# Reading a nanobody interface through its substitutions

The target is a KTSC domain-containing protein, possibly just one domain of it.

Target sequence: MRVIAELPHPECKITIFSMNQKYIVKFEQGTFEQSYKLAELDLSGGGVNDVFEILDEEFIGTVIERFKQMRTDFTAAYKRHQF

Starting nanobody, numbered sequentially along the chain: DVQLVESGGGLVQAGGSLRLSCAASGFTFSDHNMYWGRQAPGKGREWVSFIRDDGSTAAYASSVKGRFTISRDNAKNTLYLQMNNLKPEDTALYYCAKRTRIRHGKEDSWGQGTQVTVSS

Every structure and binding outcome here is a computed prediction rather than a measurement.

## R52L

Would ordering R52L give me a better binder than I have now?

Prediction: No, a worse one. In CDR2, binder R52 hydrogen-bonds to the backbone of target F52 and E53 and rests against D56. Leucine keeps only the D56 contact, suggesting that a hydrocarbon cannot replace arginine's polar head here.

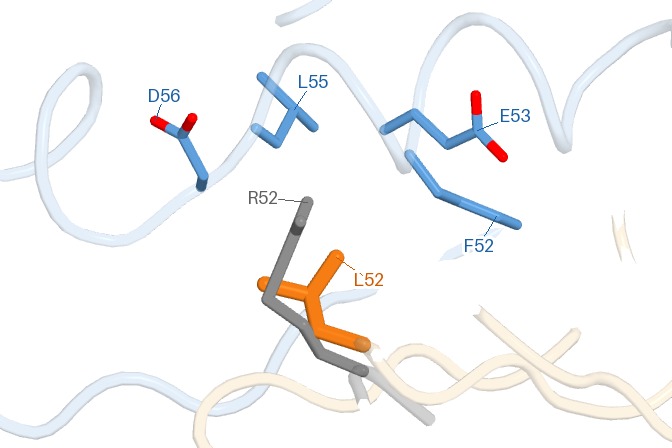
R52L beside target F52, E53, L55 and D56, with the old side chain gray, the new one orange and target residues blue. Dashes in these pictures mark polar contacts in a single prediction; only those that persist from model to model count as bonds in the text.

## R52K

How does R52K affect the thermodynamic favourability of binding?

Prediction: It goes down. Lysine preserves the positive charge, but this mutant cannot be placed reliably on the target. Charge alone seems insufficient; arginine's flat, branched head may fit the target backbone better.

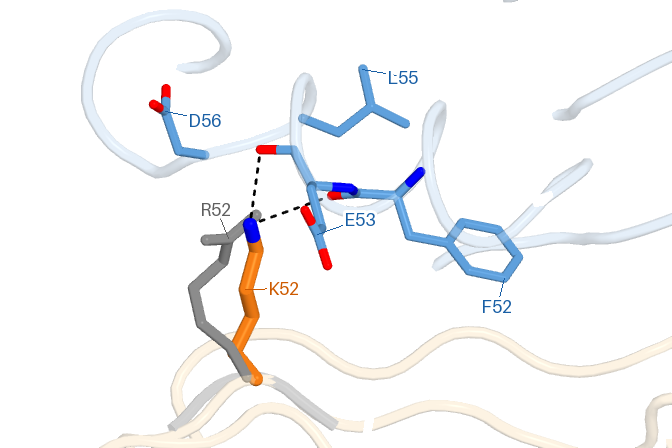
R52K with target F52, E53, L55 and D56.

## Y35R and A58G

I'm tempted to drop Y35R with A58G from the panel. Would I miss a better binder?

Prediction: No, drop it; modelled binding declines sharply. Binder Y35, in CDR1, lies against target N49, while binder A58, in CDR2, grazes target E6, L7 and P8. Losing the aromatic ring or loosening the backbone with glycine could hurt, but the mutant's pose is uncertain and neither substitution is isolated.

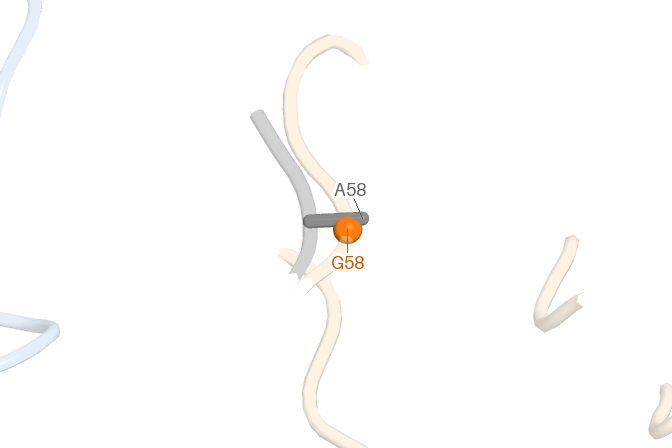
A58G, with no target residue close enough to draw.

## I102Q

Would I get a better binder by ordering I102Q?

Prediction: No, an equivalent one. Binder I102, in CDR3, touches target G45, whereas glutamine finds no lasting partner. That contact apparently contributes little.

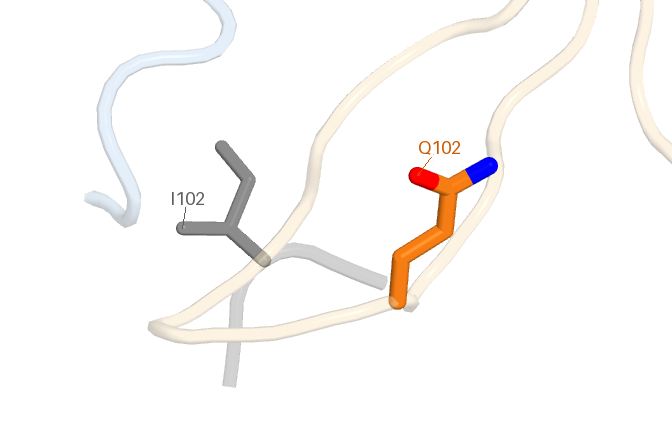
I102Q, with the old binder laid onto the new pose and no target residue near enough to show.

## Y35A and R99G

What happens to the favourability of binding with Y35A and R99G?

Prediction: It falls steeply. Binder Y35 and R99 both lean on target N49, and R99, in CDR3, forms salt bridges with target D50 and E53. The mutant has no dependable pose. Stripping both large side chains probably leaves this acidic helix poorly supported, though their shares cannot be separated.

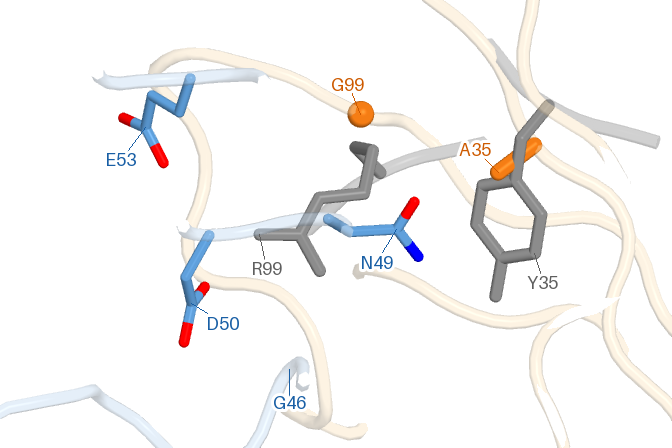
R99G and Y35A with target G46, N49, D50 and E53.

## I102S

If I leave out I102S, am I passing up a better binder?

Prediction: No, it is expected to bind about the same. Like glutamine, serine gives up the contact with target G45 at no evident cost, so a hydrophobic side chain seems unnecessary here.

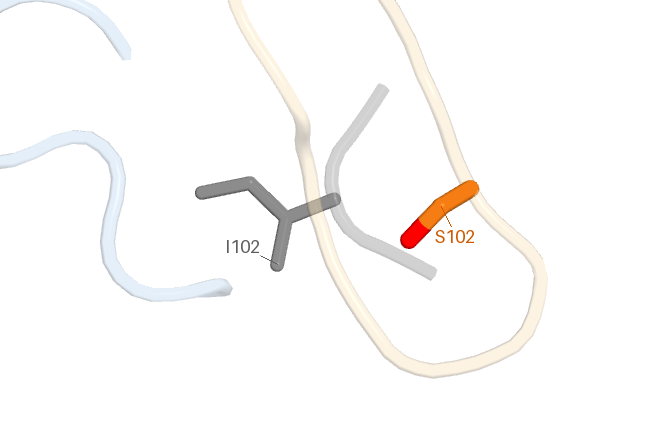
I102S, with the old binder overlaid on the new pose and no target residue in drawing range.

## A58T

Would ordering A58T improve on the binder I have?

Prediction: Yes, it gives a better binder. Threonine only brushes target E6, L7 and P8, as alanine does, so the contacts do not explain the gain. Its branched side chain might steady the local backbone. A58T is carried forward as the current lead.

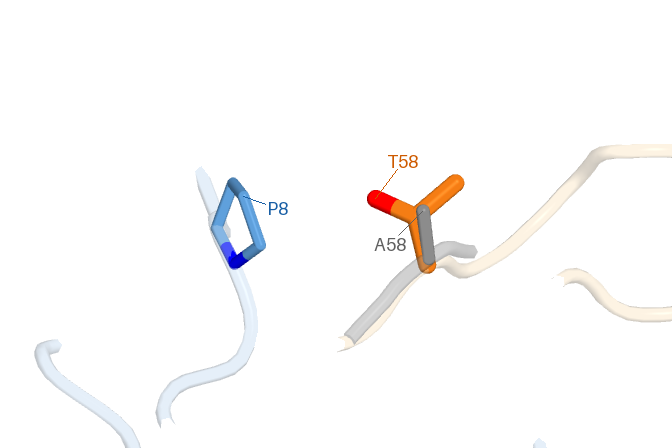
A58T near target P8.

## Y35K and R99Q

How does the favourability of binding respond to Y35K with R99Q?

Prediction: It goes down. Binder K35 scarcely reaches target N49; binder Q99 still meets N49 but lacks the salt bridges to target D50 and E53. Binder N33 also loses its hydrogen bond to target E53, and binder S62 its packing against target V3. A new contact from binder R103 to target S44 apparently cannot offset the poorer fit along the helix.

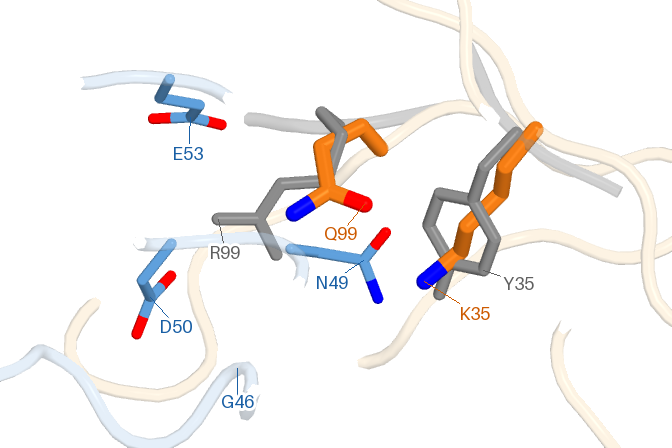
R99Q and Y35K with target G46, N49, D50 and E53.

## T58W and R99N

Suppose I cut T58W with R99N from the panel. Do I lose a better binder?

Prediction: No, cut it; computed binding declines. Binder W58 settles against target P8, but the short, neutral binder N99 only skims target N49 and E53. Binder S62 also stops packing against target V3. The losses at the helix plausibly outweigh whatever tryptophan adds.

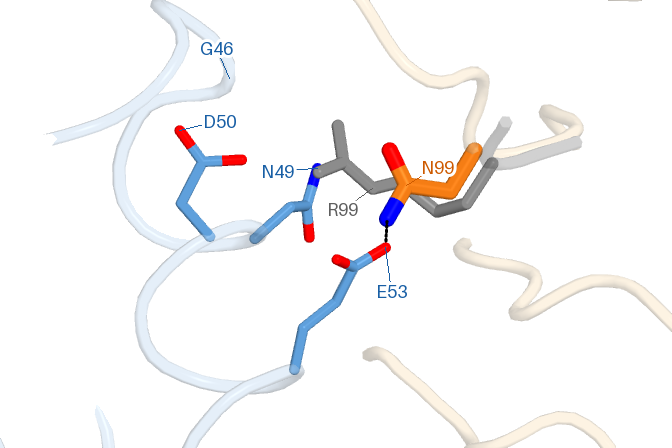
R99N with target G46, N49, D50 and E53.

## I102D

Would an order for I102D bring me a better binder?

Prediction: No, a comparable one. In the current lead, binder I102 has no persistent target contact, and neither does aspartate. Even a negative charge seems tolerated here.

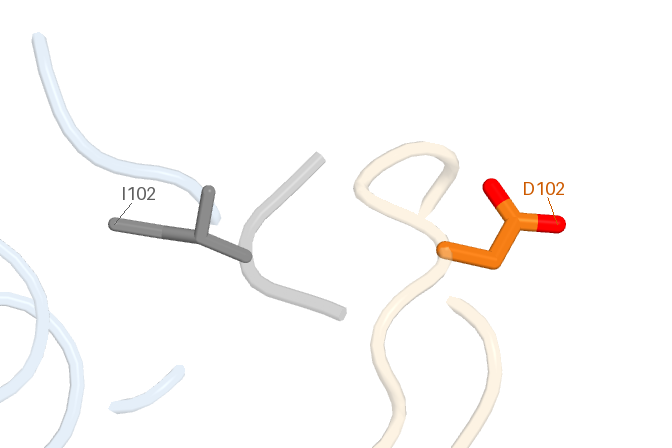
I102D, with the old binder superposed on the new pose and no target residue close enough to include.

## T57I and K106Y

How do T57I and K106Y together affect the favourability of binding?

Prediction: It goes up. In CDR2, binder T57 only grazes target L55, E57 and I60, whereas isoleucine packs against target D56 and E57. In CDR3, binder K106 hardly meets target S44; tyrosine makes a backbone hydrogen bond to S44, and both lies against and hydrogen-bonds to target E53.

Acidic side chains have carbon stems that larger nonpolar surfaces can cover, which may explain the gain. Either substitution could be responsible, and both join the current lead.

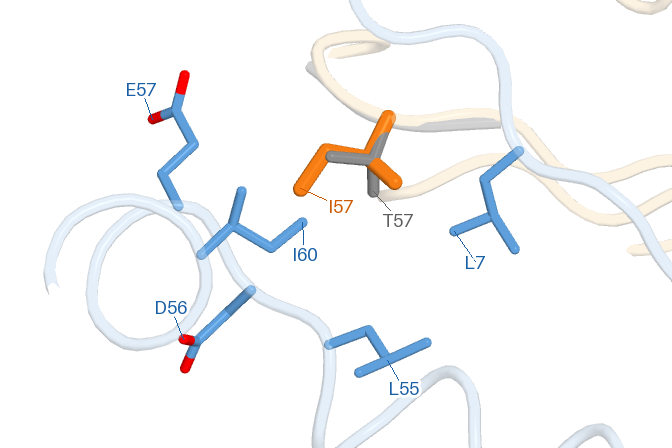
T57I with target L7, L55, D56, E57 and I60.

## D53N and D54N

I'm tempted to skip D53N with D54N. Would that mean missing a better binder?

Prediction: Yes, keep it; modelled binding improves. Binder D54, in CDR2, holds a negative charge near the negative target E57. Neutral asparagine touches E57 lightly, and binder S56 regains the hydrogen bond to E57 seen in the starting design. Binder position 53 has no stable target contact either way. Relief of repulsion is the likely reason, although D54N is not tested alone. Both substitutions enter the current lead.

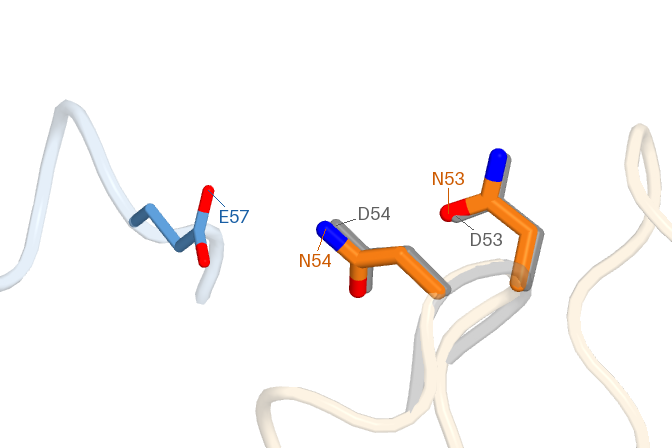
D54N and D53N with target E57.

## R52N and R103E

Would ordering R52N with R103E give me a better binder than the current lead?

Prediction: No, a worse one. Asparagine loses arginine's contacts with target F52, E53 and D56, and binder S56 no longer rests on target E57. Binder position 103 has no consistent target partner before or after. The shorter reach at binder position 52 is the likelier cause, though the charge reversal may contribute.

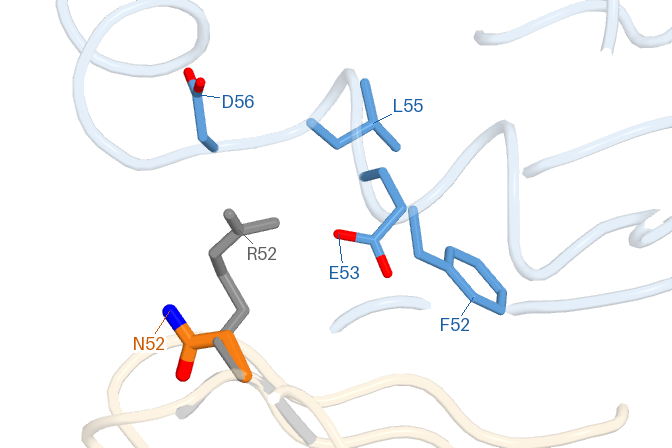
R52N with target F52, E53, L55 and D56.

## A59K

What does A59K do to the favourability of binding?

Prediction: It drops sharply. Binder A59, in CDR2, nestles against the hydrophobic target L7 and F52. No trustworthy pose emerges with lysine, which is probably too long and too polar for that spot.

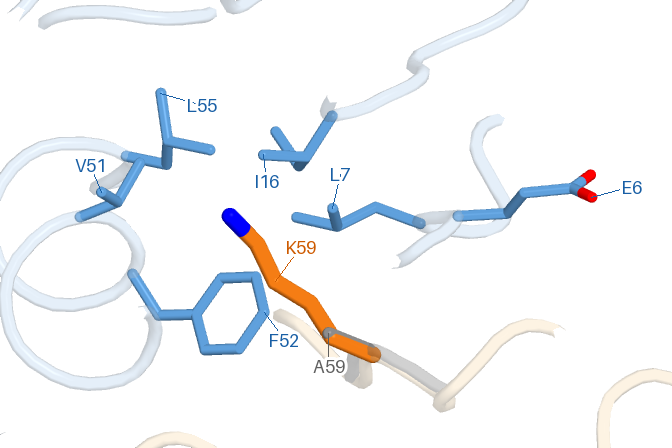
A59K laid onto the earlier design's pose, with target E6, L7, I16, V51, F52 and L55.

## F50I and R99Y

Would dropping F50I with R99Y cost me a better binder?

Prediction: No, expected binding is about the same. In CDR2, binder F50 covers target F52 and E53, while isoleucine covers N49 and F52. Binder Y99 gives up the salt bridges but lies against target G46 and N49 and hydrogen-bonds to D50.

Elsewhere, binder R52 and I57 gain contact with target F52, and binder R101 with target S44. Binder N33 lets go of target E53, and binder W47 of target F52. Gains seem to balance losses, so the salt bridges look replaceable in this pairing. The current lead stays.

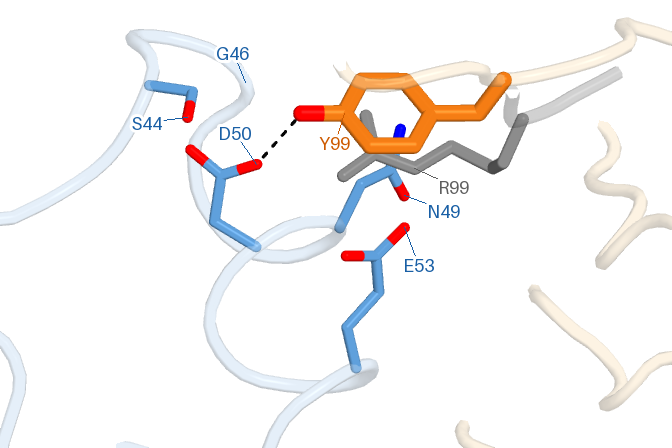
R99Y with target S44, G46, N49, D50 and E53.

## F50L and R52K

How is the favourability of binding affected by F50L with R52K?

Prediction: It goes far down. Binder L50 trades target E53 for N49 and keeps F52. Binder K52 hydrogen-bonds to the backbone of target F52, E53 and L55, packing against F52 instead of D56. Binder I57 gains contact with target F52, and binder R99 a hydrogen bond to the target N49 backbone.

However, binder W47 loses its hydrogen bond to target N49 and its packing against F52, and binder N33 no longer presses on target E53. These losses may matter, and lysine again seems a poor substitute for arginine, even when it reaches the backbone.

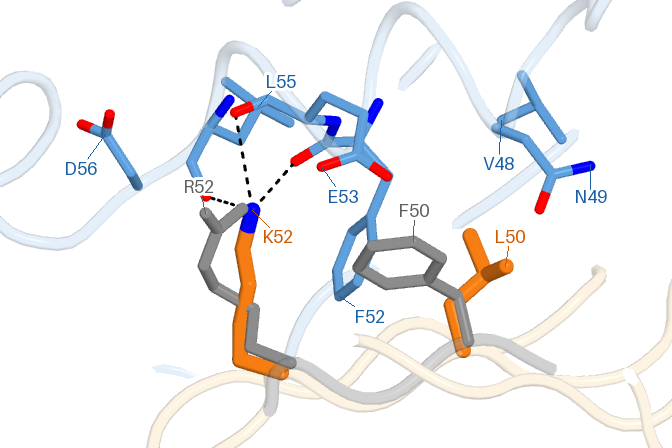
R52K and F50L with target V48, N49, F52, E53, L55 and D56.

## What does this target want from a binder?

The best design carries T57I, A58T, D53N, D54N and K106Y. It is predicted to bind far better than the start, with a confidently modelled interface.

Final sequence: DVQLVESGGGLVQAGGSLRLSCAASGFTFSDHNMYWGRQAPGKGREWVSFIRNNGSITAYASSVKGRFTISRDNAKNTLYLQMNNLKPEDTALYYCAKRTRIRHGYEDSWGQGTQVTVSS

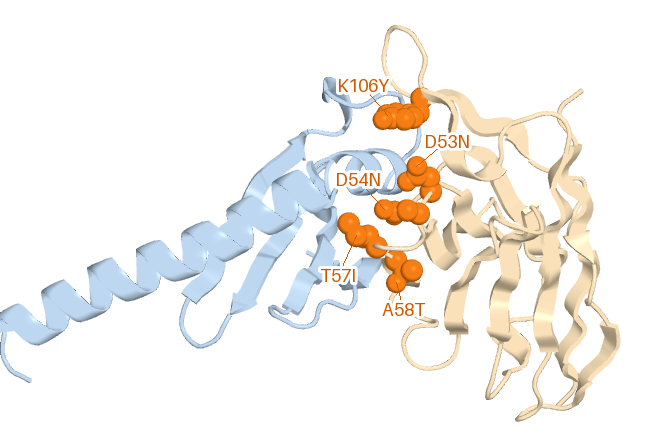
The final complex, with the target pale blue, the binder pale orange and side chains that differ from the start as orange spheres.

Along the target's acidic helical face, the predictions favor arginine at binder position 52, tyrosine at 35, and a large side chain at 99 that reaches target N49 and D50. Arginine serves there, as does tyrosine alongside F50I. Binder N33 and Y106 meet target E53. Near target E57, the favored combination is neutral binder N54, hydrogen-bonding S56 and nonpolar I57, with threonine at 58.

Around target F52, the predictions favor hydrophobic packing from binder W47, F50 and a small A59. In the binder framework, Y60 and S62 pair backbones with target E6 and I4 respectively, and binder K65 forms a salt bridge with E6, though no mutant tests these positions.

The predictions argue against replacing binder R52, putting lysine at binder position 59, stripping Y35 and R99 together and, probably, leaving an acid beside target E57. Binder position 102 tolerates every substitution tried and gains from none.